# Side-chain swaps in a minibinder against an SMI1/KNR4 family protein

The target was an SMI1/KNR4 family protein from Enterobacterales.

Target sequence: MRFFIGDDGYPSIEANGDFRILIDFLKDDIQRSIYGVNEFIEACKLVRSGSLPFWEGTGNSHTITIKPNGVEIFNEYTEESMIVSSIDEFEGYLEKWKHLISNTSSL

Starting binder sequence: GPIPNLLLGRGDPDFVWVTVVAPPGVSEEEIARAREEAERLQRELDQMDPEEREEAIEELRAERRRAR

Predicted complex (target, then binder):
């Protein structure tokens, strides 16, 4: 999985097709919003710590369900979903996206 | 281009909140309109019982599916 800035200056990810739903979520719902990515990172921390039994967030295109045993990313338009097997893995993707968009947001 | 994301979040089946997240490049007018819509939706959801809120959230999701 490769996080990069495309030729148009927009952040993107190159990965195998199994990650398409995650990539679409990051690009379409979070976009370049630092505040947006931080909302999901905080949700991960709250469920991991036991402060919440679960967290569910529905953005414009996707519903994210965070549970202690994993994270579901559901595309509301295609009704397809993928599972990230742990909160830590999902938060890892969010942190990489945050780092990437932090570099583009300064422009 | 960049657009406001209207996020319906919850961590308790009896409670839901609505917020707006916007990337750089979204106009102040667009953000203001999205915030007004989020505030109206929050007030409507706050007046519902948990079962009504669950139904309303699912209907909003279904409307997004149909609008595509």
């Amino acid at each position: 999985m490769r996080f990069f800035i495309g030729d148009d200056g927009y952040p993107s990810i190159e990965a195998n097709g199994d990650f398409r739903i995650l990539i679409d979520f990051l690009k379409d719902d979070i976009q370049r919003s630092i505040y947006g990515v931080n909302e999901f990172i905080e949700a991960c921390k709250l469920v991991r710590s036991g402060s919440l039994p679960f967290w569910e967030g529905t953005g414009n295109s996707h519903t994210i369900t965070i549970k202690p045993n994993g994270v579901e990313i559901f595309n509301e338009y295609t009704e397809e979903s993928m599972i990230v097997s742990s909160i830590d893995e999902f938060e890892g993707y969010l942190e990489k996206w945050k780092h990437l968009i932090s570099n583009t947001s300064s422009l | 281009g960049p657009i406001p994301n209207l996020l319906l979040g919850r961590g308790d089946p009896d409670f839901v909140w609505v917020t707006v997240v916007a990337p750089p490049g979204v106009s102040e007018e667009e953000i203001a309109r999205a915030r007004e819509e989020a505030e109206r939706l929050q007030r409507e959801l706050d007046q519902m019982d948990p079962e009504e809120r669950e139904e309303a959230i699912e209907e909003l999701r279904a409307e997004r599916r149909r609008a595509r």

All structures and binding outcomes described here were computed by a predictive model rather than measured.

## Candidate 1: L8H

The swap L8H put histidine into the binder's first strand. The starting design had no reliable placement on the target, so L8 had no assignable partners. The change was predicted to impair binding. The histidine variant could not be placed either, leaving the decline unexplained, and the starting design remained the parent sequence, the best so far and the basis for further swaps.

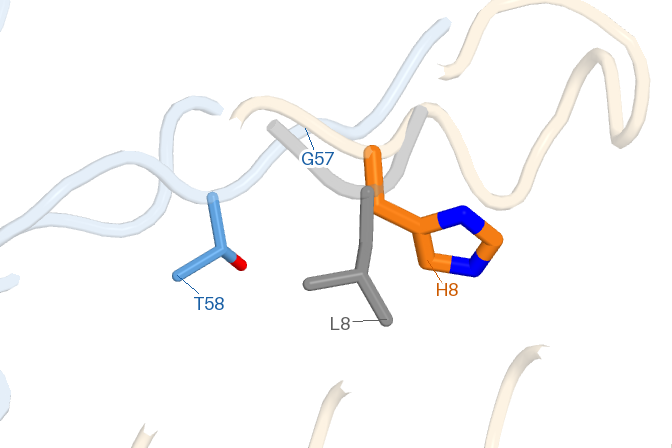
L8H is shown near target G57 and T58, with the old side chain gray, the new one orange and target residues blue. Throughout, dashed lines are the polar contacts of just the one model drawn; only those that persist from model to model count as bonds in the text.

## Candidate 2: R68L

Leucine replaced the binder's terminal loop residue, R68, whose contacts were undefined. This exchange of a charged side chain for a hydrophobic one was predicted to diminish binding and was dropped. No dependable complex emerged to suggest why.

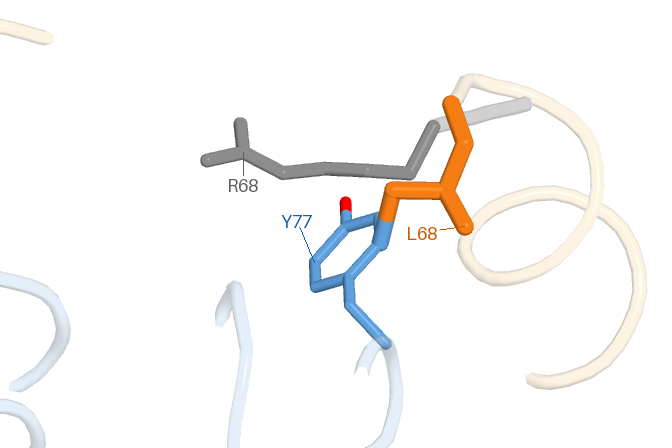
R68L appears beside target Y77.

## Candidate 3: I3P

Binder I3, a loop residue without established partners, became proline. The swap was predicted to impair binding, and the parent sequence stood. Proline restricts the backbone and lacks an amide hydrogen, but with the binder's position still uncertain, neither property could be blamed.

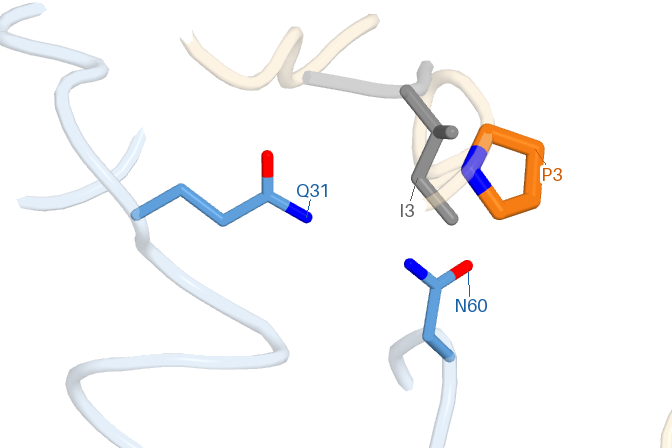
I3P is drawn with target Q31 and N60.

## Candidate 4: L6F, V20A and A22L

This candidate enlarged binder L6 in the first strand, shortened V20 in the second and enlarged A22 in the following loop. None had defined contacts. Together the swaps were predicted to diminish binding, and all were discarded. The complex remained unresolved and offered no explanation.

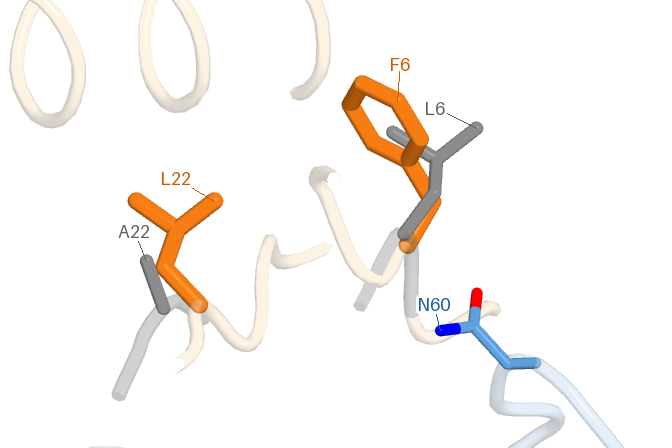
L6F and A22L are shown with target N60.

## Candidate 5: P2S, L7F and P23V

The binder's loop prolines P2 and P23 became serine and valine, while L7 in the first strand became phenylalanine. Their original partners were unknown. The combination was predicted to impair binding and was set aside. Again the binder found no convincing position, so the cause could not be traced.

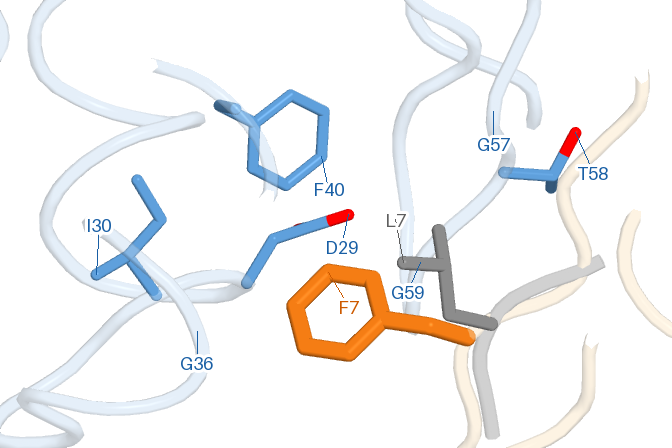
L7F is shown among target residues including D29, I30, F40 and T58.

## Candidate 6: V21F

Phenylalanine replaced V21, a residue of the binder's second strand with no assignable contacts. This swap was predicted to boost binding greatly, and the candidate became the parent sequence.

The binder now took a well-defined position, with F21 resting against target D29, I30, S33, Y35, G36 and F40. This largely helical patch offered aliphatic and aromatic surface, along with a glycine that left room for close approach. The broad ring probably filled a space that valine could not span, anchoring the binder.

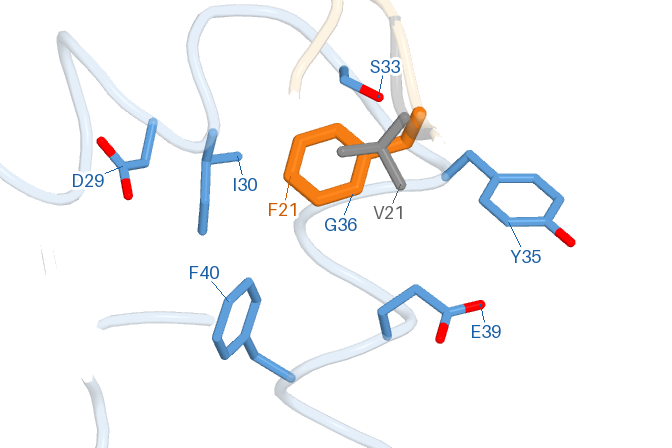
V21F is shown with target D29, I30, S33, Y35, G36, E39 and F40.

## Candidate 7: R10I

Isoleucine replaced R10 in the binder's first strand. The arginine had engaged target E56 through packing, a salt bridge and a hydrogen bond between backbones. The swap was predicted to diminish binding, so arginine stayed.

I10 retained only the backbone bond, and binder R65 lost its packing against target E79. A short, branched hydrocarbon was probably a poor substitute for arginine's long reach and guanidinium group beside a glutamate.

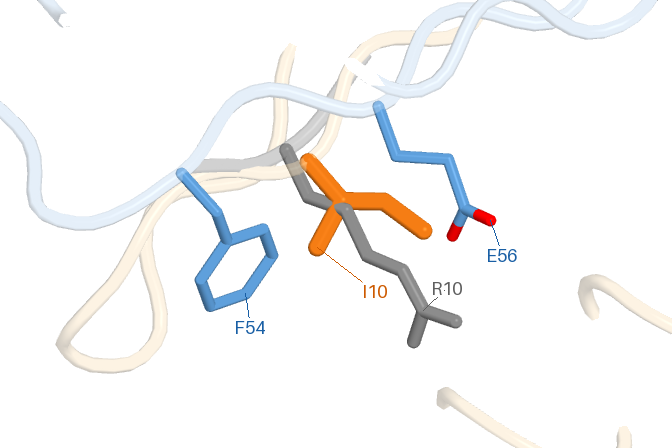
R10I is drawn beside target F54 and E56.

## Candidate 8: I3V, A22M and R65M

Binder loop residues I3 and A22, whose backbones hydrogen-bonded to target Q31 and S33 respectively, became valine and methionine. Methionine also replaced R65 in the second helix, which had lain against target E76 and E79, forming a salt bridge with E76 and a hydrogen bond to its backbone. The set was predicted to impair binding and was not kept.

V3 preserved its bond, but M22 only grazed target S33. M65 rested on target E76 and Y77 without arginine's polar links, while binder P13 and P23 lost their packing on target F54 and R32. Removing a positive charge from an acidic patch plausibly contributed, although that effect was not isolated.

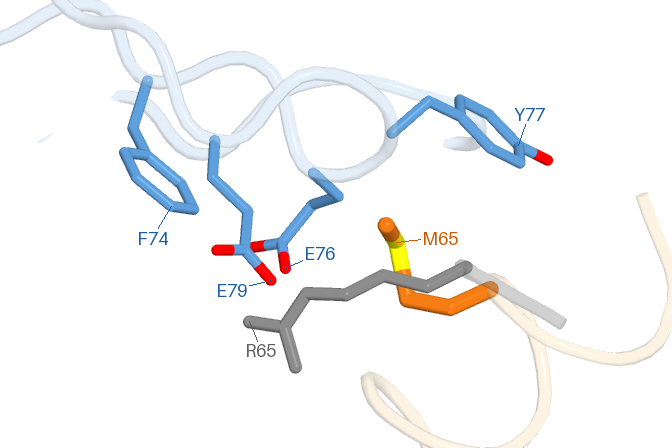
R65M appears with target F74, E76, Y77 and E79.

## Candidate 9: R10K

Binder R10, the strand residue paired with target E56, was exchanged for lysine. The change was predicted to diminish binding, leaving the parent sequence in place.

K10 kept the backbone bond, packing and salt bridge with target E56, though binder A22 lost its hydrogen bond to target S33. The local contacts did not explain the decline. Since both isoleucine and lysine fell short, arginine's shape or hydrogen-bonding geometry may have mattered beyond its charge.

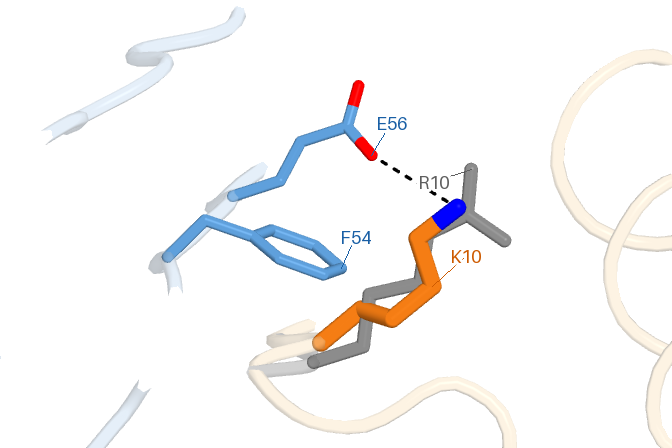
R10K is shown next to target F54 and E56.

## Candidate 10: I3L

Leucine replaced its isomer at binder I3, whose loop backbone hydrogen-bonded to target Q31. Predicted binding was essentially unchanged, and isoleucine was retained. L3 made the same bond, suggesting that side-chain branching mattered little to this main-chain contact.

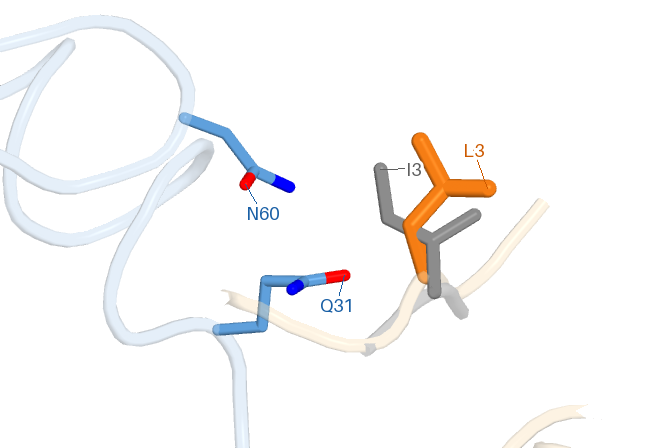
I3L appears alongside target Q31 and N60.

## Candidate 11: L6M

In the binder's first strand, L6 had formed a backbone hydrogen bond to target N60. Swapping it for methionine was predicted to leave binding about the same, and the parent sequence stood. M6 preserved the bond, probably because a flexible side chain of similar size required little backbone adjustment.

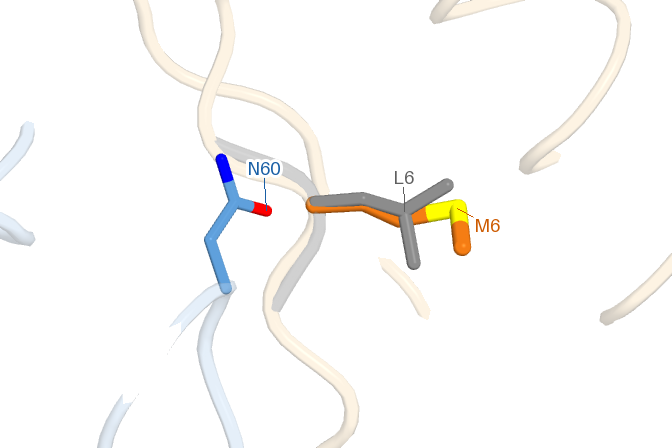
L6M is drawn with target N60.

## Candidate 12: L8E

Glutamate replaced binder L8, whose main chain was hydrogen-bonded to that of T58 in a target strand. The swap was predicted to impair binding severely and was rejected.

The binder no longer had a reliable placement. Although leucine's contact ran through its backbone, its nonpolar side chain may have supported the strand's position or the binder's fold. That reading also fitted the earlier decline with histidine.

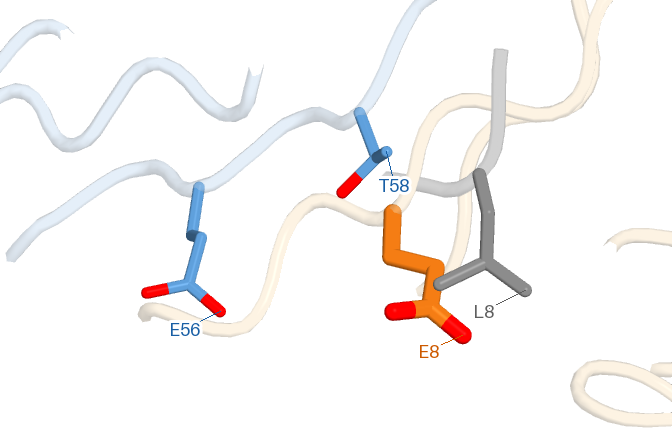
L8E is shown near target E56 and T58.

## Candidate 13: F21K

Lysine took the place of binder F21, the second-strand residue lying against target D29, I30, S33, Y35, G36 and F40. This was predicted to diminish binding sharply, and phenylalanine was kept.

No trustworthy arrangement of the complex remained. A flexible, charged chain presumably could neither reproduce the ring's broad packing nor shed its water cheaply against the target's nonpolar side chains.

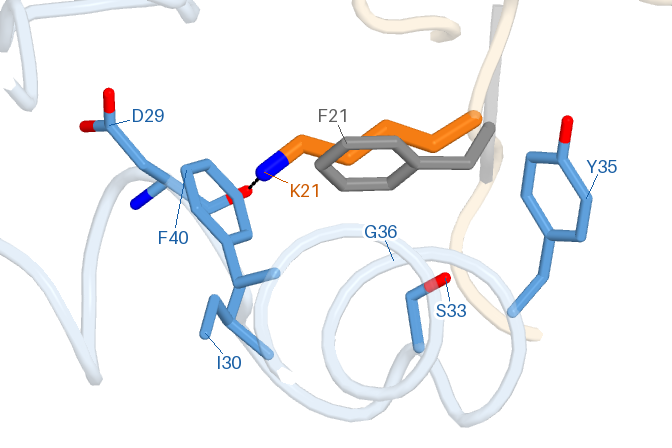
F21K appears among target D29, I30, S33, Y35, G36 and F40.

## Candidate 14: G9A

G9A added a methyl group in the binder's first strand, where glycine had only brushed target E56 and G57. The swap was predicted to improve binding and entered the parent sequence.

A9 packed against target W55. Its methyl probably gained useful nonpolar contact with the tryptophan, and replacing glycine may also have reduced the flexibility that the strand had to surrender on association.

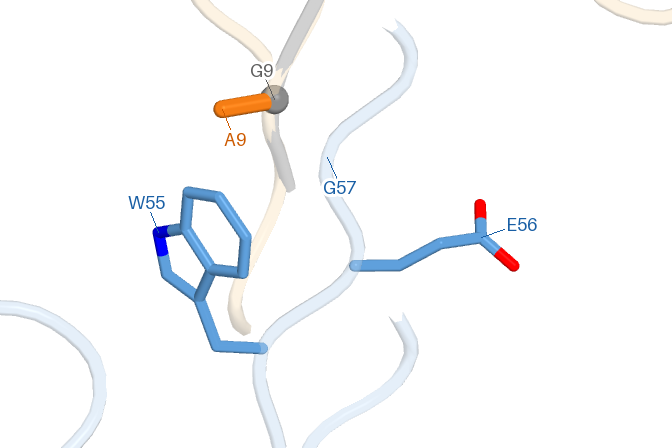
G9A is drawn with target W55, E56 and G57.

## Candidate 15: L7Y, L8T and P24Y

In the binder's first strand, L7 became tyrosine and L8 threonine, while loop residue P24 became tyrosine. L7 had nestled against target F40, W55, G57 and T58, L8 had paired with the backbone of target T58, and P24 had rested on target R32. The swaps were predicted to impair binding greatly, and none was carried forward.

The binder lost its defined position. Tyrosine may have been too bulky or polar for the space around L7, and threonine may have removed support supplied by L8, but their effects could not be separated from that of P24Y.

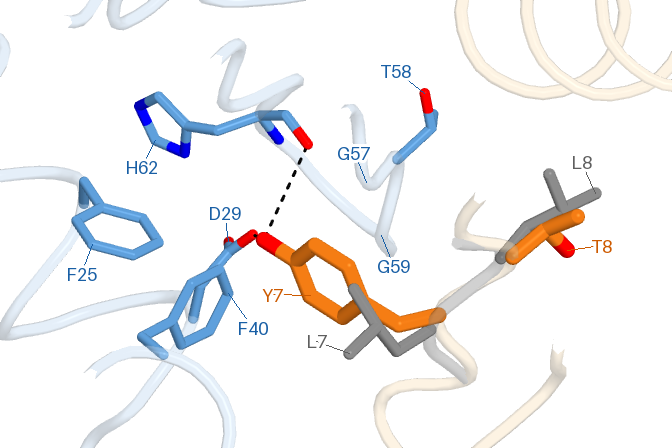
L7Y and L8T are shown with target residues including F25, D29, F40, G57 and T58.

## Candidate 16: L6V, D12G and L60V

Valine replaced binder L6 in the first strand and L60 in the second helix, and glycine replaced loop residue D12. L6 had bonded through its backbone to target N60, D12 had scarcely reached target F54, and L60 had no persistent target partner. The combination was predicted to boost binding, and all three swaps passed into the parent sequence.

V6 kept its bond, V60 still lacked a steady partner, and G12 gained a main-chain hydrogen bond with the backbone of target F54. Binder R10 shifted its packing from target E56 to F54. Binder R61 gave up a salt bridge with target E56 while gaining packing on T58 and a hydrogen bond to T63, and binder N5 ceased packing on target D29. Glycine may have let the loop extend the strand pairing, but no swap could be credited alone.

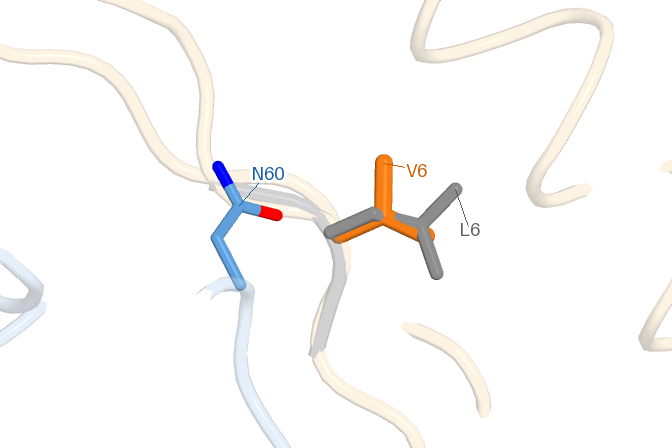
L6V appears beside target N60.

## Candidate 17: N5I, V6G and R64K

Binder N5 and V6 in the first strand became isoleucine and glycine, and R64 in the second helix became lysine. N5 had hydrogen-bonded to the backbones of target D29 and N60 and lain against G59 and N60. V6 had bonded to target N60, and R64 to the backbones of target T58 and G59. These changes were predicted to diminish binding steeply and were discarded.

I5 packed against target D29, I30 and Q31 without asparagine's hydrogen bonds, while G6 kept its backbone bond. K64 bonded to the backbones of target G59 and N60 and also touched T58, E76 and Y77. Binder R61 gained polar links to target E56 and T58, but binder F21 lost its packing on target D29, I30 and F40. Isoleucine may have crowded the ring from its seat, although the other swaps could have contributed.

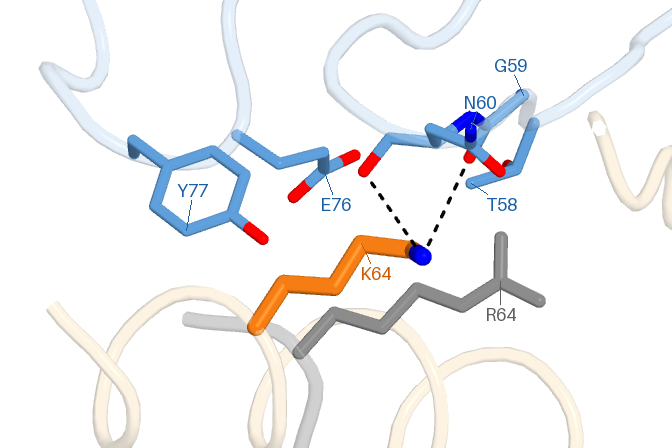
R64K is drawn with target T58, G59, N60, E76 and Y77.

## Candidate 18: I3P, F21L and Q47S

Proline replaced binder I3, the loop residue bonded to target Q31, and leucine replaced F21, which covered the patch around target I30, Y35 and F40. Serine replaced Q47, a residue of the binder's first helix without lasting target contact. Together they were predicted to impair binding heavily, so the parent sequence was retained.

L21 reached only target Y35 and G36, and neither P3 nor S47 held a steady contact. Backbone bonds from binder P4 and V6 to target N60, and from binder G12 to target F54, disappeared. Added contacts from binder R10, F15 and W17 to target E56, W55 and E39, respectively, evidently did not compensate. A smaller anchor and a constrained loop were both plausible causes.

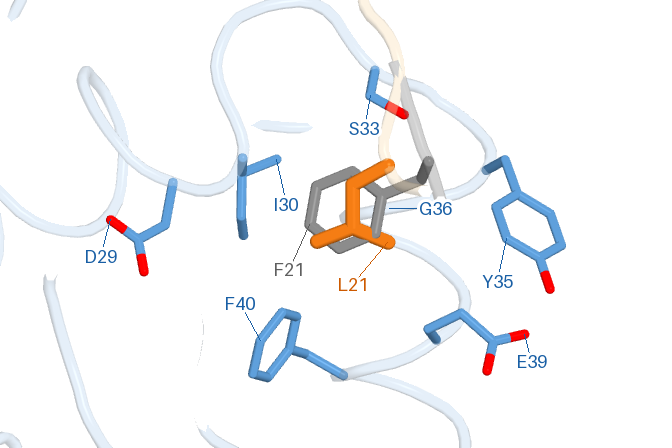
F21L is shown amid target residues including I30, Y35, G36 and F40.

## Candidate 19: V6P

Binder V6, whose backbone linked the first strand to target N60, became proline. The swap was predicted to diminish binding, and valine stayed.

P6 lost the hydrogen bond and merely skimmed target T58, G59 and N60. Binder R61 exchanged its links to target T63 and its salt bridge with E76 for a bridge with E56, while binder R10 and P13 gained packing on target E56 and F54. Leucine, methionine, valine and glycine had all supported the bond at position 6, so proline's missing amide hydrogen and restricted geometry were the likely difficulty.

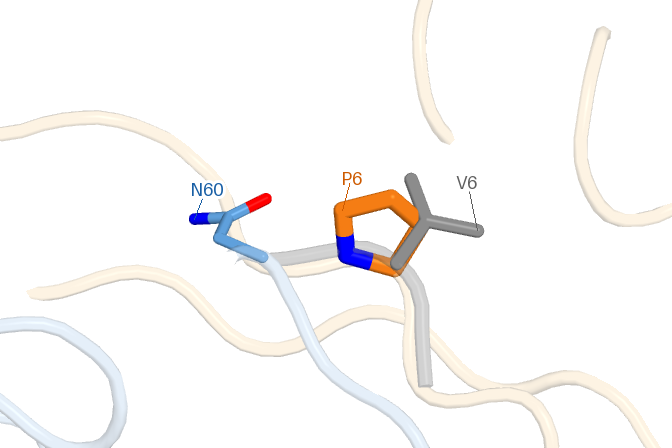
V6P is shown beside target N60.

## The resulting design

Candidate 16 was the best overall. It carried L6V, G9A, D12G, V21F and L60V, which together were predicted to improve binding greatly over the starting design and gave a well-defined modelled interface.

Final binder sequence: GPIPNVLLARGGPDFVWVTVFAPPGVSEEEIARAREEAERLQRELDQMDPEEREEAIEEVRAERRRAR

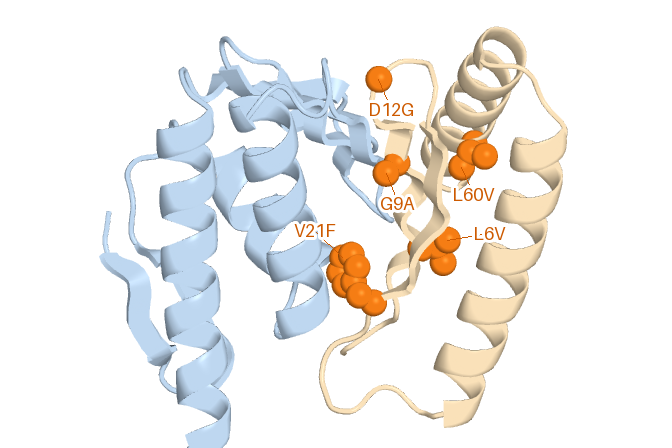
The whole final complex is shown with the target pale blue, the binder pale orange and the side chains that differ from the start as orange spheres.

## What this target wants from a binder

Above all, the predictions favored phenylalanine at binder position 21, against the target's helical patch around I30, Y35, G36 and F40. Valine and lysine fared far worse, as did a combination containing leucine.

They also favored a binder strand and adjoining loop whose backbone bonded to target F54, E56, T58 and N60. Along the binder strand, the preferred side chains were leucine at 8, alanine at 9 against target W55, and arginine at 10 beside target E56. Binder positions 3 and 6 tolerated similar nonpolar replacements. Support for the binder's hydrogen-bonding N5 and R64, nonpolar L7, flexible G12 and positively charged R65 was less direct, because each was changed only alongside other residues.

The predictions argued against charge at binder position 21, polar residues at 8, proline at 3 or 6, and even the conservative replacement of arginine by lysine at 10.